# Fitting a nanobody to an acidic helical surface

How does a binder grip a surface crowded with negative charge? Carboxylates are well solvated by water, so covering them usually calls for replacement polar partners, while the small hydrophobic residues between them offer limited packing. That is the problem posed by this site on armadillo repeat-containing protein 2-like isoform X1, from the barnacle Amphibalanus amphitrite. The binder is a nanobody (VHH). Every structure and outcome here is computed, with binding judged from models of the complex and nothing measured.

Target sequence, possibly a single domain: MLRKEHTECQIEVLRVFGNLTRWPAVREALADREDVSGDAPVVSRLVTLLDSDNRELVYTTVGVLINLMTDPGKRSDFNSFGGIDKLILVLEDFGYSDWQLAALVCKVLWNLAADTDDVGQVFSDQQADQLAVVLDEYLDDEVLFPESGLTAEEQQIAAMLRPLWEEFADVAASLLEKLDDSLESVASAAAATVPSESSKTA

Starting nanobody: DVQLQASGGGSVQAGGSLRLSCVASQNLSDFRIIGWYRQVPGSQRERVALIYRSSIRYAGSVEGRFTISRDNAKNSIYLQMNNLKPEDSAVYYCRASNLKAYWGQGTQVTVSS

The two are predicted to dock like this:
Amino acid sequence: MLRKEHTECQIEVLRVFGNLTRWPAVREALADREDVSGDAPVVSRLVTLLDSDNRELVYTTVGVLINLMTDPGKRSDFNSFGGIDKLILVLEDFGYSDWQLAALVCKVLWNLAADTDDVGQVFSDQQADQLAVVLDEYLDDEVLFPESGLTAEEQQIAAMLRPLWEEFADVAASLLEKLDDSLESVASAAAATVPSESSKTA
Amino acid sequence: DVQLQASGGGSVQAGGSLRLSCVASQNLSDFRIIGWYRQVPGSQRERVALIYRSSIRYAGSVEGRFTISRDNAKNSIYLQMNNLKPEDSAVYYCRASNLKAYWGQGTQVTVSS
């Protein structure tokens, strides 16, 4: 049995499943089930697929997760299976090479935090800091799309990629602002001087 | 418009020390992330040391040897580099960002074996 044929079948099933999960009634029906096939929890299987080195499988899986993470119950399951750390790894591994995938990952992360102004209820401090640094670097368009120093071929590639990056940047900037606004408190400063006094305590 | 002025680079033998400085044209409290990157010709810029809130992050290759700090009164960001190695040779850039990123002009560090 060929691995390629199994993977292609998984991708097609995920595409159909992703389209169906756009509807709230379908998401609610799945919220009470362990697995569509009855073998393992759906969210647990999706988290496992994020480890794949097959870009199309990861891309399709993330697309399904966008819809599922609009459901608060599914967010809890996803977090318990370590899904957030895997999404951050996908973002770091594929971001510069695939802005479409990076944008979808940011949409899942946005949906995970959609119902709270306190991202600490969703992300650990370490996860939030790691995510903020990655997003800040990916938003630096002068490094990614320099105005000079590119060959004609490189300029052509950059022009094709920029619209995809702009879709990513819109979601990424909103997510970064949410991370920053929610975490206004000052933590211990090891080698840094006094942190911002913008914390709201009243 | 934000200006970042980097200085303190130079030539030093392996095992030596250098201290880089970067002066910003406005308060450092206006920035979310501040720090230092470096670039070897033909490679992409890489993180060296960053301050985000109270968190400090170092590249694994410099941890324990480099120390980032800031002086808000002087609008200055520093990088103390100890026990320098030839592989630390690069152009060092300071960076400060709050959605928009601003870069210093770079300062050359050369470590001879």

Numbering runs sequentially along each chain, without an antibody scheme. Each candidate mutates the best design so far and is compared with it.

## 1. Y52->N

Q: What happens when a CDR2 tyrosine becomes a small amide?

A: Predicted affinity decreases sharply. Y52 packs against target D129 and A132, whereas the asparagine candidate cannot be placed reliably. This position probably needs nonpolar bulk, and Y52 stays.

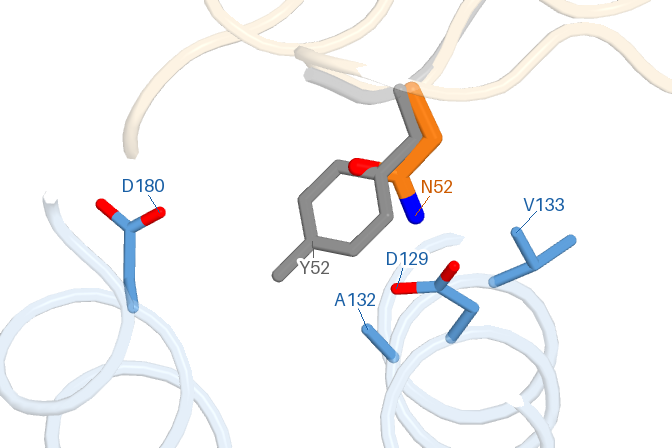
Y52->N overlaid on the earlier pose near target D129, A132, V133 and D180, with the old side chain gray, the new one orange and target residues blue. Throughout, dashed lines are the polar contacts of just the one model drawn; only those that persist from model to model count as bonds in the text.

## 2. I33->V/S97->N

Q: How does a shorter CDR1 side chain fare alongside a longer one in CDR3?

A: The calculation strongly disfavors the pair. Beforehand, I33 lies against target V133 and D136, and S97 hydrogen-bonds to D136. Afterward, no dependable pose emerges. Either mutation could be responsible, and neither is kept.

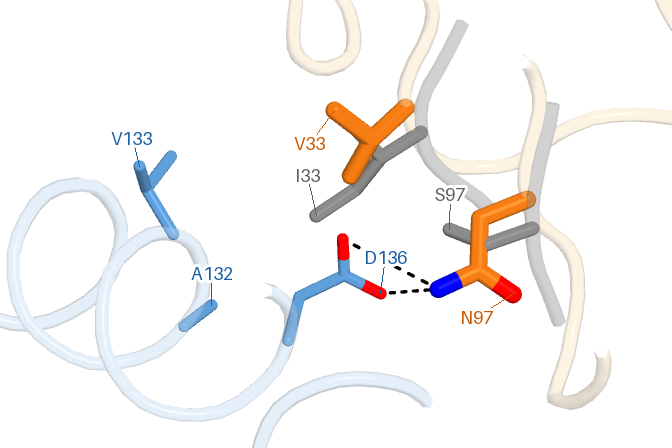
I33->V/S97->N beside target A132, V133 and D136.

## 3. I33->L

Q: Does moving the branch point of this CDR1 side chain matter?

A: Predicted affinity is essentially unchanged. Leucine keeps the contact with target D136, but both it and the binder's R47 lose touch with target V133. The position appears to tolerate reshaping, and I33 remains.

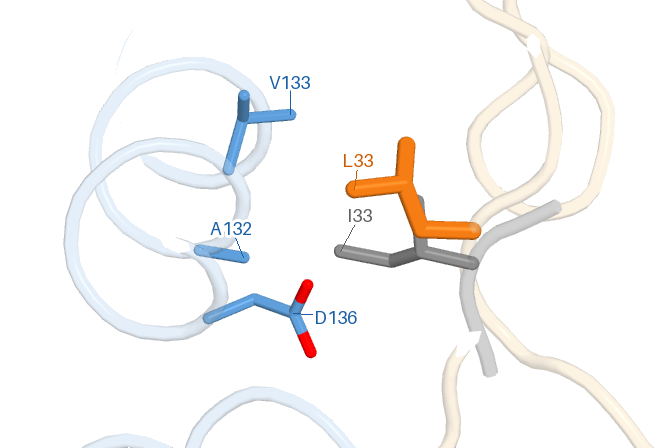
I33->L beside target A132, V133 and D136.

## 4. R57->V

Q: What follows from replacing a CDR2 arginine with valine?

A: The candidate is a better predicted binder. R57 only grazes target Q126, D129, Q130 and V133, and valine makes no consistent contact. The nanobody shifts, and its Y52 gains a hydrogen bond to target D180, so the benefit may be indirect. V57 is carried forward.

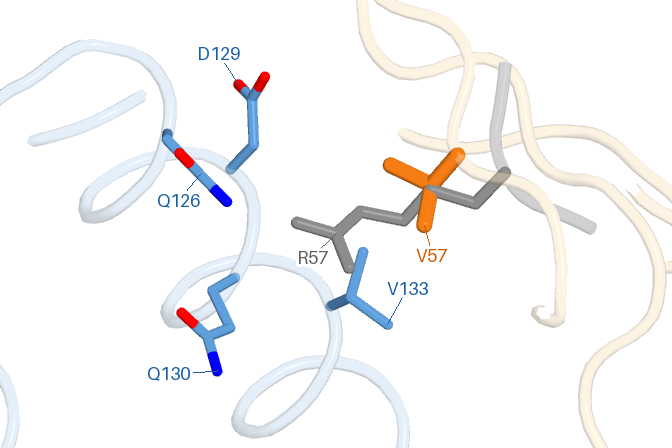
R57->V near target Q126, D129, Q130 and V133.

## 5. L50->I

Q: Are leucine and isoleucine interchangeable at this CDR2 position?

A: Predicted affinity decreases with isoleucine. Both pack on target V133, but the pose moves, costing the binder's R47 its packing on target E137 and R53 its salt bridge to target E184. Branching nearer the backbone may alter how the nanobody sits. L50 is retained.

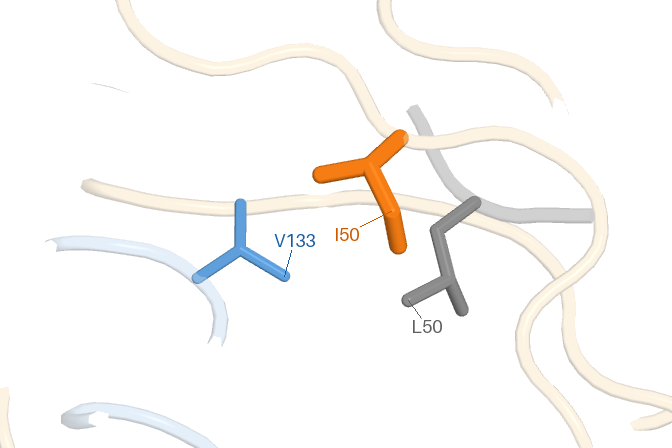
L50->I beside target V133.

## 6. A101->W

Q: What does a large aromatic ring do in place of a CDR3 alanine?

A: It yields a poorer predicted binder. Alanine rests against target D140; tryptophan, in a shifted pose, hydrogen-bonds to target E92 and packs on Q130. The binder's R32 gains packing on target D136, but R47 and R53 lose salt bridges to target E92 and E184, respectively. The new contacts apparently do not repay the disruption, so A101 stays.

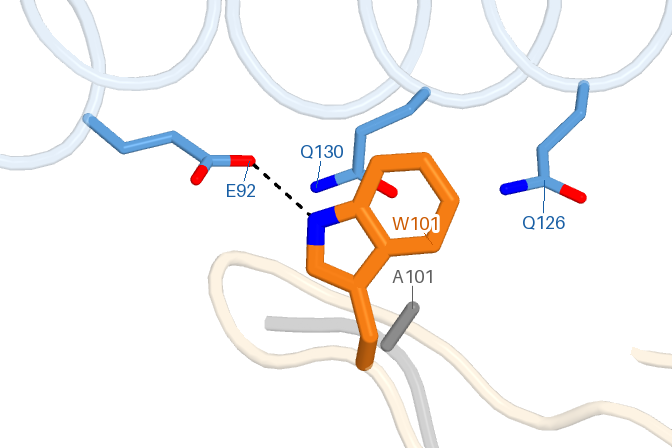
A101->W near target E92, Q126 and Q130, with the old binder overlaid on the new pose.

## 7. I33->L/Y52->L

Q: How do leucines in both CDR1 and CDR2 fare?

A: The calculation favors them, and both are carried forward. L33 touches target V133 and D136, as isoleucine does. Y52 packs on target D129, A132 and L183 and hydrogen-bonds to D180; L52 instead packs on D129 and V133. As the pose adjusts, the binder's L99 reaches target A173, while R47 loses its salt bridge to target E92.

The neutral result for I33->L alone hints that L52 supplies the gain, but that comparison predates V57, so the credit is uncertain.

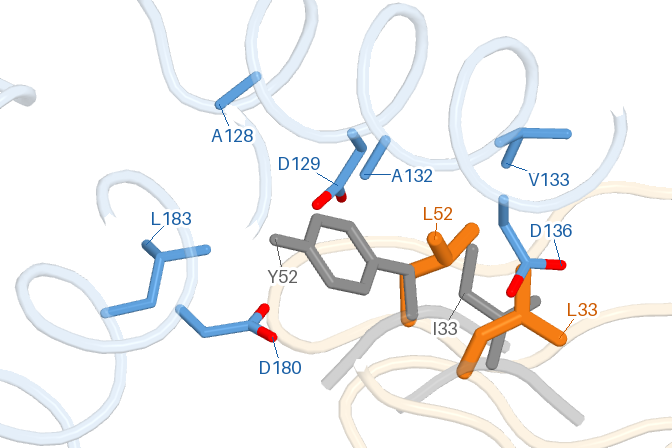
I33->L/Y52->L among target D129, A132, V133, D136, D180 and L183.

## 8. L50->M/L52->H

Q: What if two CDR2 leucines become methionine and histidine?

A: The result is a much poorer predicted binder. Both leucines pack on target V133, with L52 also touching D129, and their replacement leaves no trustworthy pose. This candidate alone cannot separate the two effects, and both leucines remain.

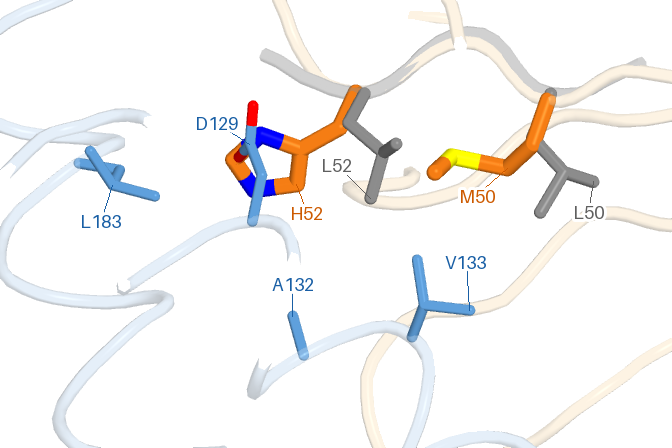
L50->M/L52->H overlaid on the earlier pose near target D129, A132, V133 and L183.

## 9. L52->H

Q: What does histidine do on its own?

A: Predicted affinity again decreases steeply. Leucine's packing on target D129 and V133 gives way to an unresolved binding mode. Histidine is therefore enough to explain the previous result, leaving methionine's effect unknown. Like asparagine, it is probably too polar for this spot, and L52 stays.

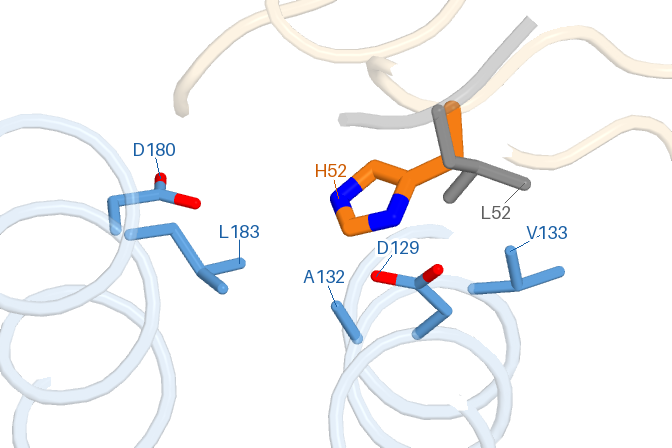
L52->H near target D129, A132, V133, D180 and L183.

## 10. S54->Y

Q: How does trading a CDR2 serine for tyrosine affect the model?

A: Predicted affinity increases. Serine hydrogen-bonds to target D129. Tyrosine bonds to D129 through its backbone and also packs against target D125, D129 and L183. The ring likely adds contact area while a polar link survives. Y54 joins the best design so far.

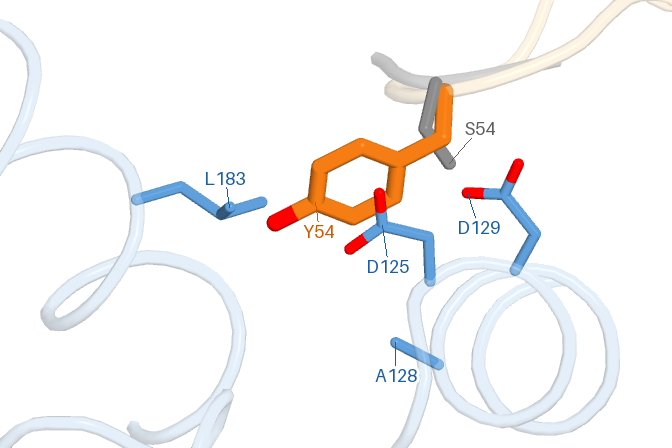
S54->Y beside target D125, A128, D129 and L183.

## 11. S55->P/N98->E

Q: What comes of proline in CDR2 together with glutamate in CDR3?

A: The pair is heavily disfavored by the calculation and is dropped. S55 hydrogen-bonds to target D129 through both backbone and side chain; proline, with no amide hydrogen or hydroxyl, merely packs there. The pose shifts, and the binder's Y54 loses its hold on target D125 and D129. N98 only brushes target D136 and L176, and glutamate finds no stable partner. Lost hydrogen bonds and charge repulsion are both plausible causes.

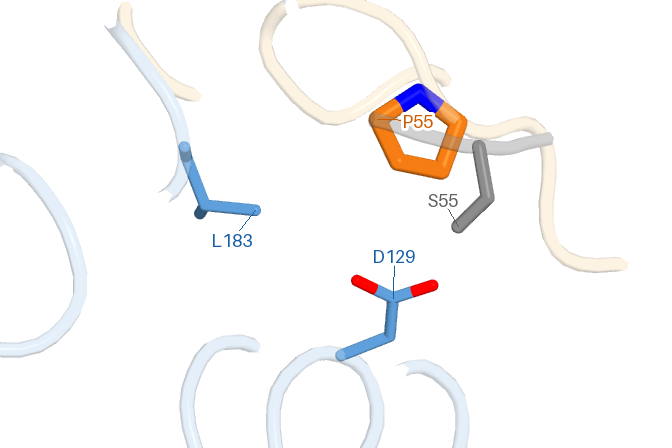
S55->P from the S55->P/N98->E candidate near target D129 and L183, with the old binder overlaid on the new pose.

## 12. L52->R/R53->L

Q: What happens when neighboring CDR2 leucine and arginine trade places?

A: Predicted affinity decreases greatly. R52 forms salt bridges with target D129 and D180 and packs on A132, but gives up leucine's contact with V133. L53 keeps arginine's packing on target L183 without its hydrogen bonds to D129 and the L183 backbone. In the shifted pose, the binder's R32, L33 and Y54 also lose packing. Neither mutation can be blamed alone, but new salt bridges evidently guarantee nothing. The swap is discarded.

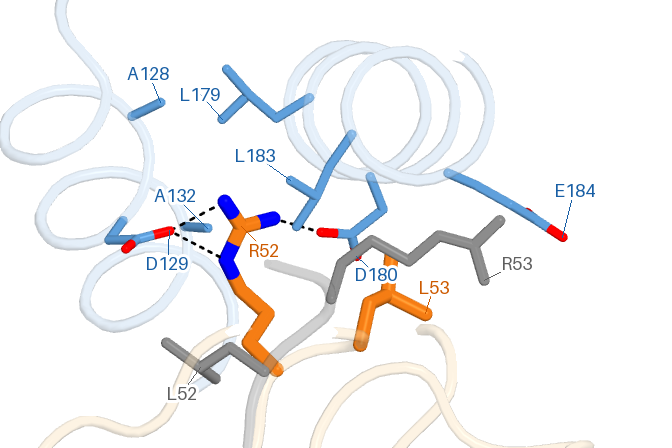
L52->R/R53->L among target D129, A132, D180 and L183, with the old binder overlaid on the new pose.

## 13. L33->R

Q: How does arginine fare in place of the CDR1 leucine?

A: It makes a better predicted binder and is carried forward. R33 preserves leucine's packing on target V133 and D136, extends it to A132 and L176, and forms salt bridges with D136 and D180. Its long stem and charged tip seem to suit this mixed surface. With the pose shifting, the binder's R32 loses its packing on target L176 and its salt bridge to D180, while R32 and R53 gain hydrogen bonds to the D180 backbone.

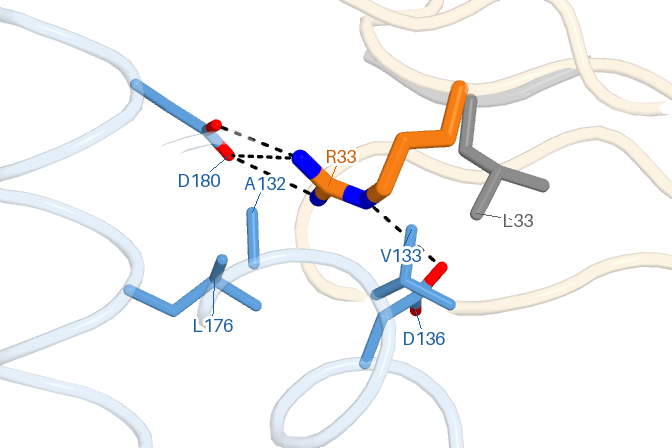
L33->R among target A132, V133, D136, L176 and D180, with the old binder overlaid on the new pose.

## 14. R32->N

Q: What if the adjacent CDR1 arginine becomes a neutral amide?

A: The calculation shows no real preference. R32 packs on target D180, hydrogen-bonds to its backbone and forms a salt bridge with D181. Asparagine still packs on and hydrogen-bonds to D180, suggesting that the D181 bridge adds little. R32 remains.

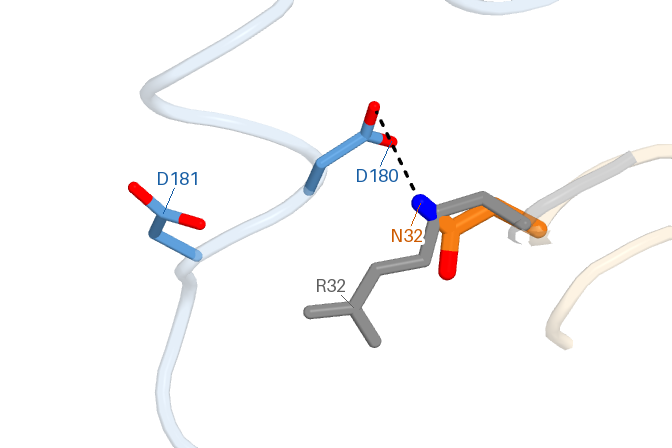
R32->N beside target D180 and D181.

## 15. Y54->V

Q: How does valine compare with the CDR2 tyrosine?

A: Predicted affinity decreases. Y54 now spreads across target D125, A128, D129, S188 and A189; valine keeps only the D125 packing and the backbone hydrogen bond to D129. The pose moves, and the binder's R53 loses hydrogen bonds to target D129, L179 and D180, although R47 regains its bridge to target E92. Like serine, valine is probably too small, so Y54 stays.

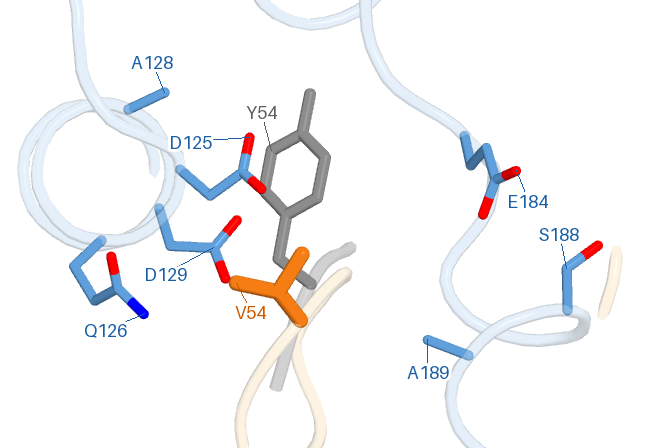
Y54->V among target D125, A128, D129, S188 and A189.

## The resulting design

The best design overall is candidate 13, which carries I33->R/Y52->L/S54->Y/R57->V. It is a far better predicted binder than the starting nanobody, with a confidently modelled interface.

Final sequence: DVQLQASGGGSVQAGGSLRLSCVASQNLSDFRRIGWYRQVPGSQRERVALILRYSIVYAGSVEGRFTISRDNAKNSIYLQMNNLKPEDSAVYYCRASNLKAYWGQGTQVTVSS

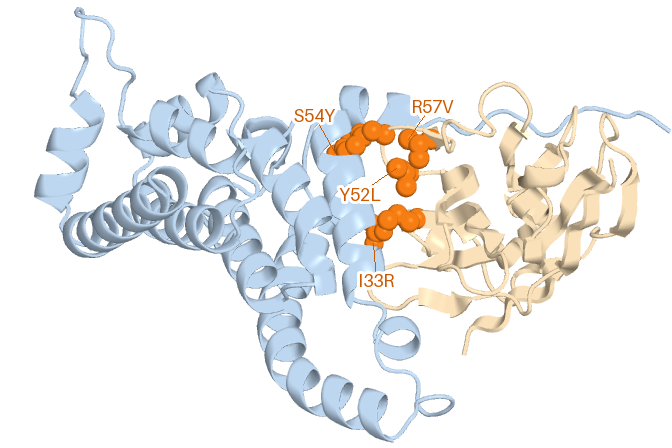
The whole final complex, with the target pale blue, the binder pale orange and side chains that differ from the start as orange spheres.

## What this target wants

The predictions favor hydrophobic packing surrounded by well-placed polar partners. Target V133 is covered by the binder's L50 and L52, while arginine at binder position 33 combines packing with salt bridges to target D136 and D180. A broad ring is favored at binder position 54, and the backbone of binder residues 53 to 55 hydrogen-bonds to target D129.

The model also places binder Y37 and R47 against target E137, R95 and S97 against D136, and R95 and W103 against D140, though none of these is mutated alone.

The calculation disfavors asparagine or histidine at binder position 52, isoleucine at 50, small side chains at 54 and tryptophan at 101. Proline at 55 is suspect, though tested only in a pair. Positive charge is not favored everywhere: it appears dispensable at 32, and valine is preferred at 57. Even on this acidic surface, the predictions favor charge where it comes with good packing.